# A helical minibinder for a Bacillaceae FeS assembly protein

The target, an FeS assembly protein from Bacillaceae (possibly a single domain of it): MYNSIIVDYFSKPRHSGDMIDANRELKIGNSVCGDTIFMKIKVMDGKVVDAKYKAYGCATSLATADIFADYIIGKSIAEIGQLLTHEIDRMLGDLEPPQMHCLNILHDLFEQILSEA

The starting minibinder, 64 residues long: SKAERIANFLKILEDNGPEGSKMAKEVGEIMAQEFPEFRELYKQGKYREIYELAKKILKELENN

A model of the two together, with the target as the first chain:
């Protein structure tokens, strides 16, 4: 069972693709270990102005990458850093047990974008 | 739109194989969840038939 948030972002990806002028990159996993996300981000004056990703794995992990990209665009790194753990935990909706690893993926993405400051 | 979503699902199925792959099963589950026309086929594990029905429906939607 997939919740409406996962279905929406999986069936209508908003930010899949590449970015030639990216100045930051985030990476989850590798192609041998299942879920893999390569995300390219452009940050200007501390603000995320664009994000694109390529992802491989399950439907929930593909949606997770798209949800994260959609969230960060238009926000400053400072704003992203103020997001609380329970707010992050709610971004993917109510997940089924086999989908719960995507919360770890999402937290890893937030950790990576903040650690480059 | 329904046509855009079905087209995206078909692309995923074509890239991963329309039957037998883990992704094909996940797409089939999501399609059955979202569109009643796929529910009985999904319950029966008929992933090839889901793929064929989706192609037919998309063609009909694009012609209208």
């Amino acid at each position: 069972m997939y919740n409406s948030i996962i279905v929406d972002y999986f069936s209508k990806p908003r930010h899949s693709g590449d970015m030639i002028d990216a100045n930051r990159e985030l990476k989850i996993g590798n192609s041998v270990c299942g879920d893999t996300i390569f995300m390219k981000i452009k940050v200007m004056d501390g603000k995320v102005v664009d994000a694109k990703y390529k992802a491989y794995g399950c439907a929930t992990s593909l949606a997770t990458a798209d949800i994260f990209a959609d969230y960060i665009i238009g926000k400053s790194i400072a704003e992203i850093g103020q997001l609380l753990t329970h707010e992050i935990d709610r971004m993917l909706g109510d997940l089924e047990p086999p989908q719960m690893h995507c919360l770890n993926i999402l937290h890893d993405l937030f950790e990576q974008i903040l650690s480059e400051a | 739109s329904k046509a855009e979503r079905i087209a995206n699902f078909l692309k995923i199925l074509e890239d991963n194989g329309p039957e037998g792959s883990k992704m094909a099963k996940e797409v089939g589950e999501i399609m059955a969840q979202e569109f009643p026309e796929f529910r009985e086929l999904y319950k029966q594990g008929k992933y090839r038939e889901i793929y064929e029905l989706a192609k037919k429906i998309l063609k009909e939607l694009e012609n209208n």

The site comprises the target's N-terminal M1 and Y2, a helix bearing V7, F10 and S11, the adjoining K12, and the C58–A59 segment. The binder covers it with two helices, surrounding target F10 with the hydrophobic side chains of F9, I12, M23, V27 and I30. Around this core, binder R5 and N8 form hydrogen bonds from helix 1, and E26, E29 and Q33 do so from helix 2.

All structures and effects on binding described here are a prediction model's estimates, presumably reasonable but not measured. Each candidate is made from the incumbent, the best design so far, and compared with it.

## Helix 2 and the target's N-terminus

The first candidate carries E29L, and the result is a large predicted loss. Binder E29 hydrogen-bonds to the backbone of target M1 and rests against Y2. Leucine cannot form that bond, which may be why the model no longer places the binder reliably.

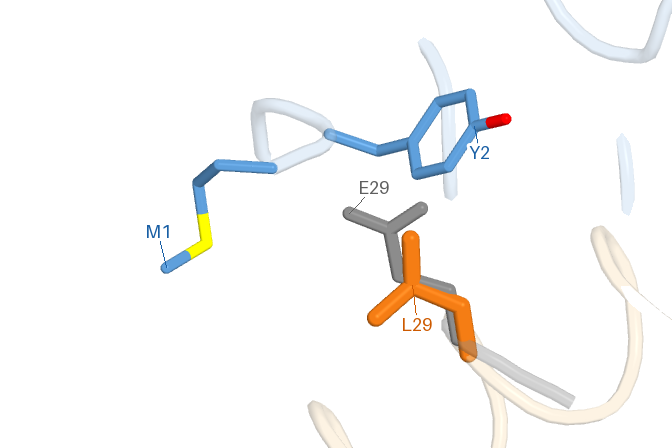
Binder change E29L beside target M1 and Y2, with the old side chain in gray, the new one in orange and target residues in blue. Each close-up shows one of several predicted models, with close polar atoms joined by dashes; the description keeps to bonds found in a majority of the models.

With E29D, computed binding goes down. Aspartate keeps the charge but is one methylene shorter, so it loses the bond to target M1 and only grazes Y2. Although binder M23 picks up a contact with target L62, the result suggests that position 29 needs reach as well as polarity.

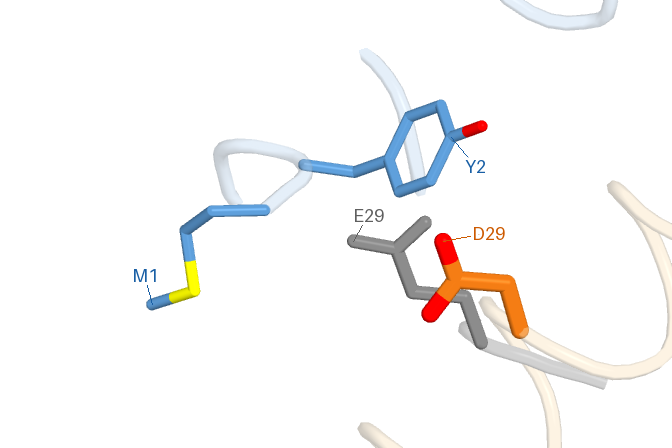
Binder change E29D with target M1 and Y2.

E26R+E34D is predicted to be strongly deleterious, and no dependable complex emerges. In the incumbent, binder E26 hydrogen-bonds to target Y2 and the backbone of A59, while binder E34 lies against target V7. Arginine probably cannot replace a carboxylate as a hydrogen-bond acceptor, though shortening residue 34 may also contribute.

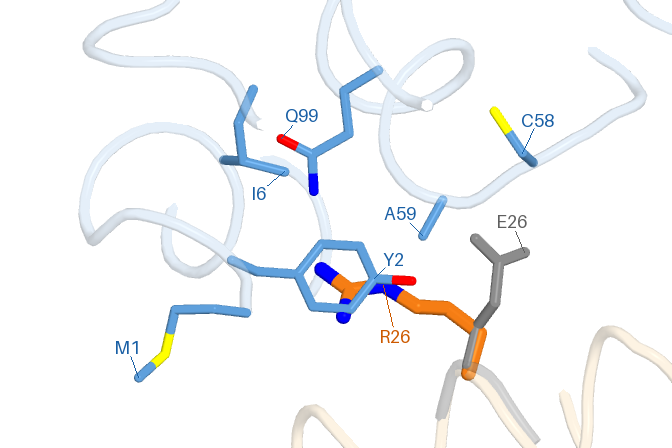
Binder change E26R, overlaid on the earlier design's pose, with target Y2, C58, A59 and their neighbors.

The calculation on E29S+E34G gives a large predicted loss and leaves the binder's position uncertain. Serine is probably too short to reach target M1. Glycine removes the side chain that meets target V7 and also tends to destabilize helices, so either change could be responsible.

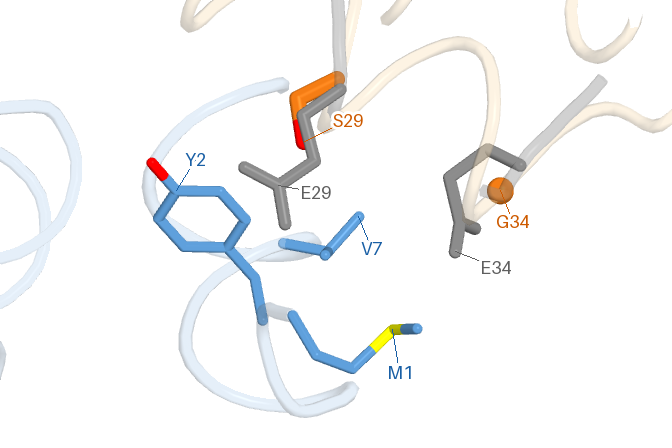
Binder changes E29S+E34G with target M1, Y2 and V7.

For Q33R+E34V, computed binding drops sharply. Binder R33 preserves glutamine's contact with target M1 and its bond to the Y2 backbone, but the short, branched V34 scarcely reaches target V7. Elsewhere, binder N8 gains contact with target P13, and binder E29 loses its bond to target M1. The weakened contacts at 29 and 34 are plausible causes. The starting design remains the incumbent.

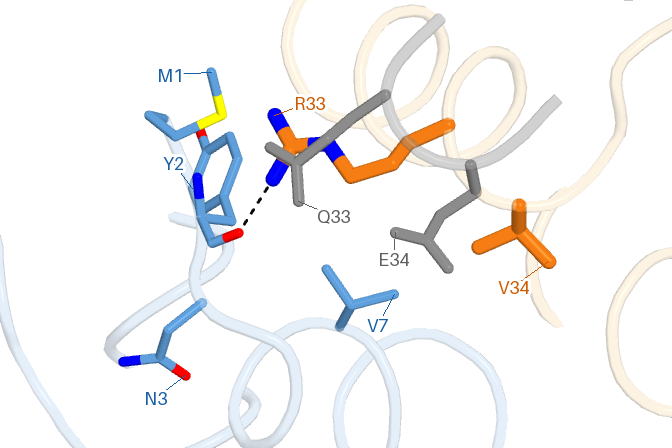
Binder changes Q33R+E34V with target M1, Y2, N3 and V7.

## Along the target helix, from V7 to S11

R5K+E34L brings a predicted gain. Binder K5 still touches target S11 but gives up arginine's hydrogen bond to it and the contact with target K12, while binder N8 now meets target P13. Binder L34 lies against target V7, as glutamate did. Pairing that valine with a nonpolar side chain of sufficient length is a likely benefit, although the changes are not tested separately. This candidate becomes the incumbent.

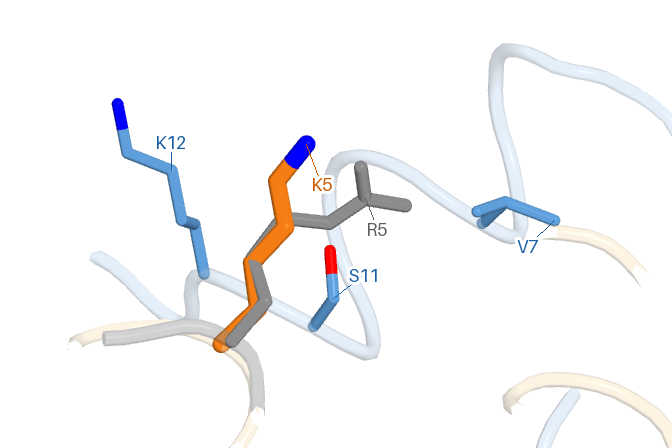
Binder change R5K with target V7, S11 and K12.

F9N+E26L is strongly disfavored by the calculation, which finds no convincing arrangement of the two proteins. Asparagine replaces the ring that sits against target F10 and S11, and leucine cannot make glutamate's bonds to target Y2 and A59. Each change appears to mismatch the polarity of its surroundings.

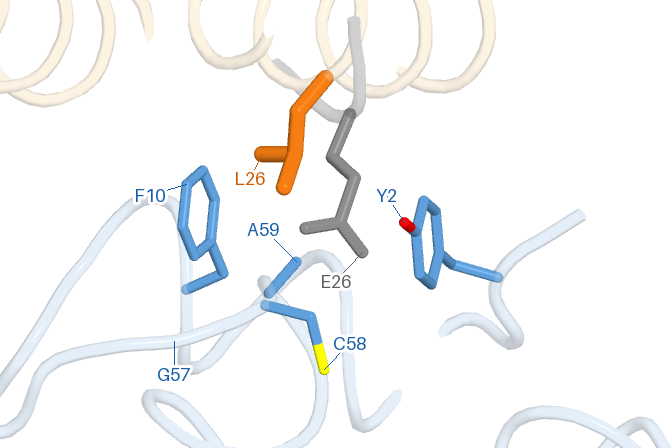
Binder change E26L with target Y2, F10, G57, C58 and A59.

F9Y alone produces a large predicted loss. Tyrosine adds only a hydroxyl to the ring that contacts target F10 and S11, yet the binding mode becomes uncertain. There may be no room or polar partner for that group, but without a reliable structure this remains an inference.

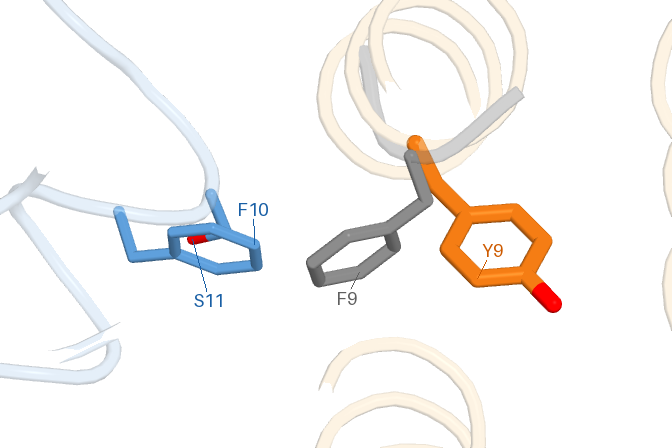
Binder change F9Y with target F10 and S11.

## The binding face of helix 2

E29L is tried again, now alongside K5 and L34, and is predicted to be deleterious. This time the model does place the binder, with L29 against target M1 and Y2. The hydrogen bond to the M1 backbone is gone, and nonpolar contact apparently does not make up for it.

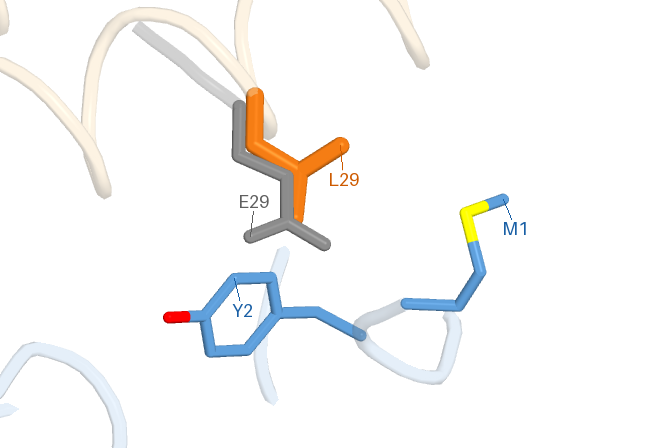
Binder change E29L with target M1 and Y2.

With I30M+Q33L, computed binding goes down steeply. Like isoleucine, binder M30 contacts target Y2, V7 and F10. Binder L33, however, loses the bond to the target Y2 backbone and only brushes M1, Y2 and V7. The contacts point toward position 33, although the more flexible methionine may carry its own cost.

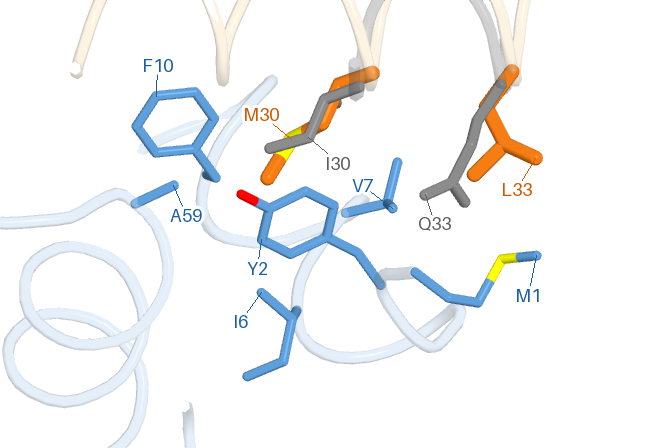
Binder changes I30M+Q33L with target residues including M1, Y2, V7 and F10.

E26V+I30Y is predicted to be highly deleterious, and the model cannot settle on a complex. Valine has no polar group to offer target Y2 or A59. Tyrosine may also be too bulky for the space that isoleucine fills among target Y2, V7 and F10.

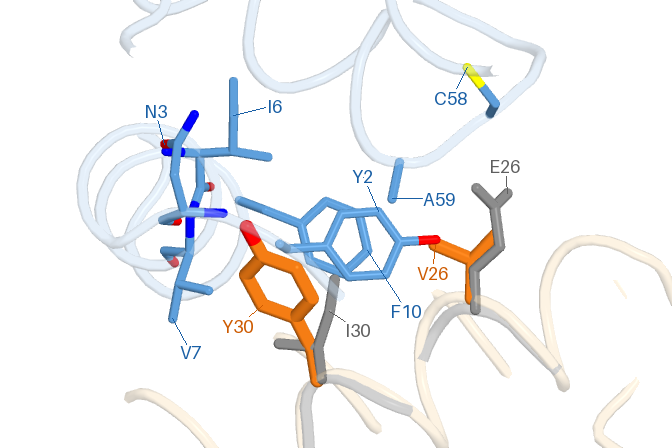
Binder changes E26V+I30Y, overlaid on the earlier design's pose, with target residues including Y2, V7, F10 and A59.

M23L+I30F gives a large predicted loss, with no trustworthy placement of the binder. In the incumbent, binder M23 touches target F10, C58 and L62, and binder I30 also meets F10. Both replacements are hydrophobic, so shape is the likelier problem: leucine branches where methionine extends, and phenylalanine is larger than isoleucine.

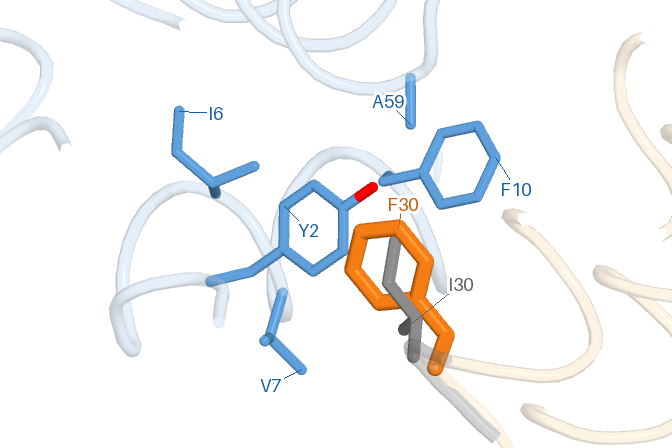
Binder change I30F with target Y2, I6, V7, F10 and A59.

E26Q+L34N is heavily disfavored by the calculation, and the complex is poorly defined. Glutamine keeps glutamate's length but lacks its charge, which could weaken the bonds to target Y2 and A59. Asparagine offers target V7 a short polar group in place of leucine. The two effects cannot be separated, and the R5K+E34L design remains the incumbent.

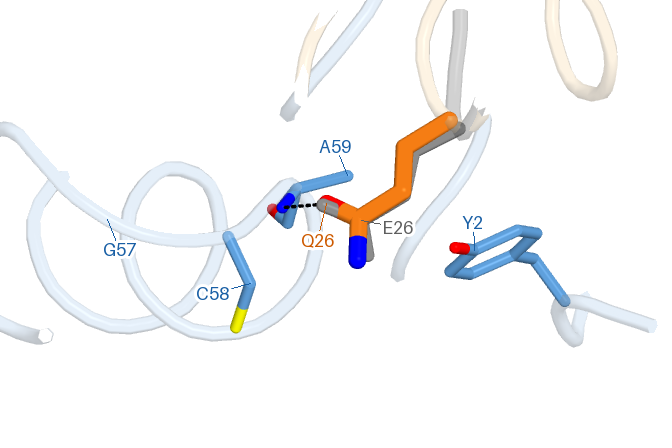
Binder change E26Q with target Y2, G57, C58 and A59.

## Helix 1 and the rim of the site

With K5S+D15E, computed binding goes up. Binder K5 rests on target S11, whereas S5 only skims S11 and K12. Binder residue 15 has no consistent contact with the target before or after. The contacts do not explain the gain, and both changes pass into the new incumbent.

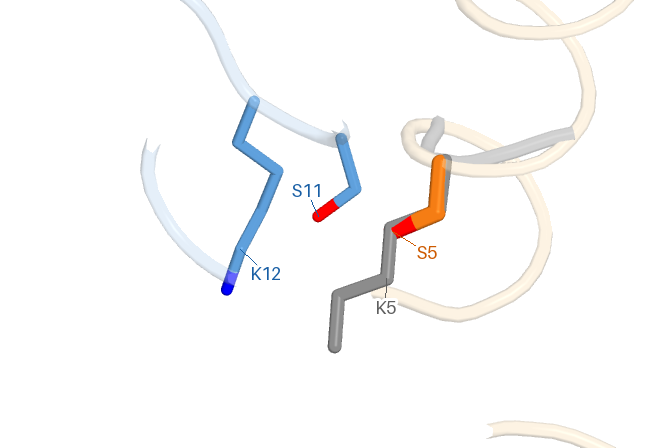
Binder change K5S with target S11 and K12.

S5R+N8R leads to a predicted loss. Binder R5 forms a salt bridge with target D8 and touches S11. Binder R8 keeps the contact with target P13 but loses asparagine's hydrogen bond to the S11 backbone. That bond may be worth more than a salt bridge at the rim, where water competes for charged groups. Neither change is kept.

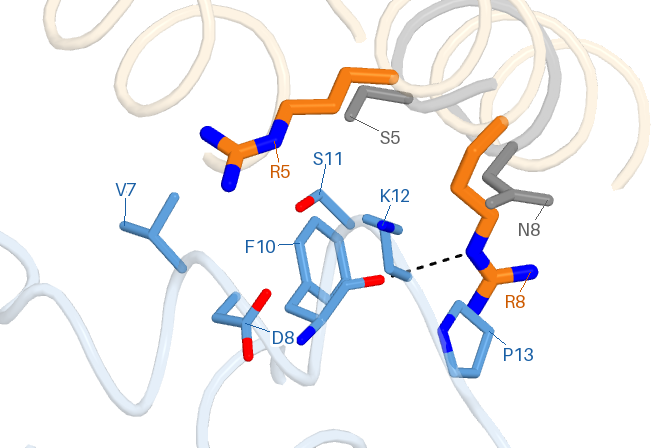
Binder changes S5R+N8R with target residues including D8, S11 and P13.

N16Y is predicted to be beneficial. Binder N16 has no lasting contact with the target, whereas Y16 lies against target Y56 and hydrogen-bonds to the backbone of G57. Binder M23 also gains contact with target A59. Tyrosine seems to suit this position because its ring spans the gap and carries a polar tip, extending the interface. The change is carried forward.

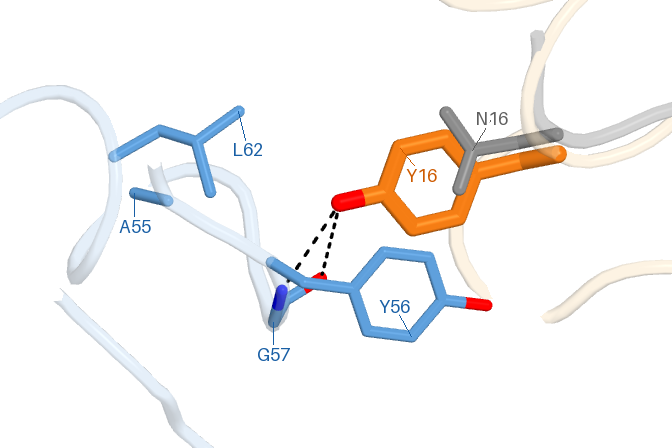
Binder change N16Y with target A55, Y56, G57 and L62.

## The whole interface

The best design overall carries R5S+D15E+N16Y+E34L and shows a large predicted gain over the start, with a confidently modelled interface.

Its sequence: SKAESIANFLKILEEYGPEGSKMAKEVGEIMAQLFPEFRELYKQGKYREIYELAKKILKELENN

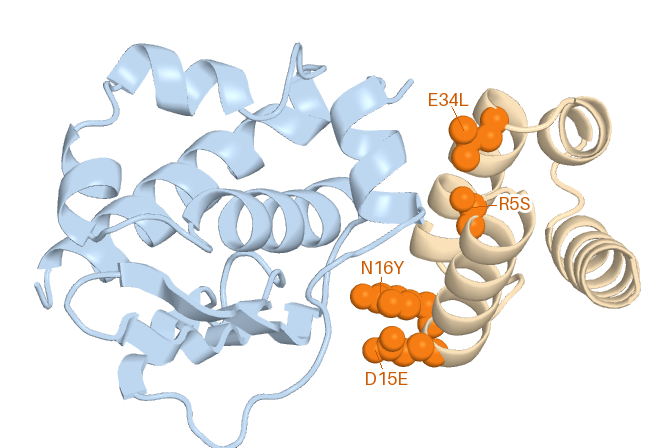
The final complex, with the target in pale blue, the binder in pale orange and the side chains that differ from the start as orange spheres.

The predictions favor a closely fitted hydrophobic core around target F10, built from binder F9, I12, M23, V27 and I30, though I12 and V27 are never varied. They also favor polar side chains that reach the target's backbone: binder N8 to S11, E26 to A59, E29 to M1 and Q33 to Y2. At the edges, they favor tyrosine at binder position 16, facing target Y56 and G57, and probably leucine at 34, facing target V7. Binder position 5 tolerates a small side chain.

The calculation disfavors adding a hydroxyl to binder F9, and shortening E29 or making it nonpolar. On the less direct evidence of paired changes, it also disfavors replacing binder E26, placing an aromatic ring at 30 or a short side chain at 34, and giving up the backbone hydrogen bonds made from positions 8 and 33.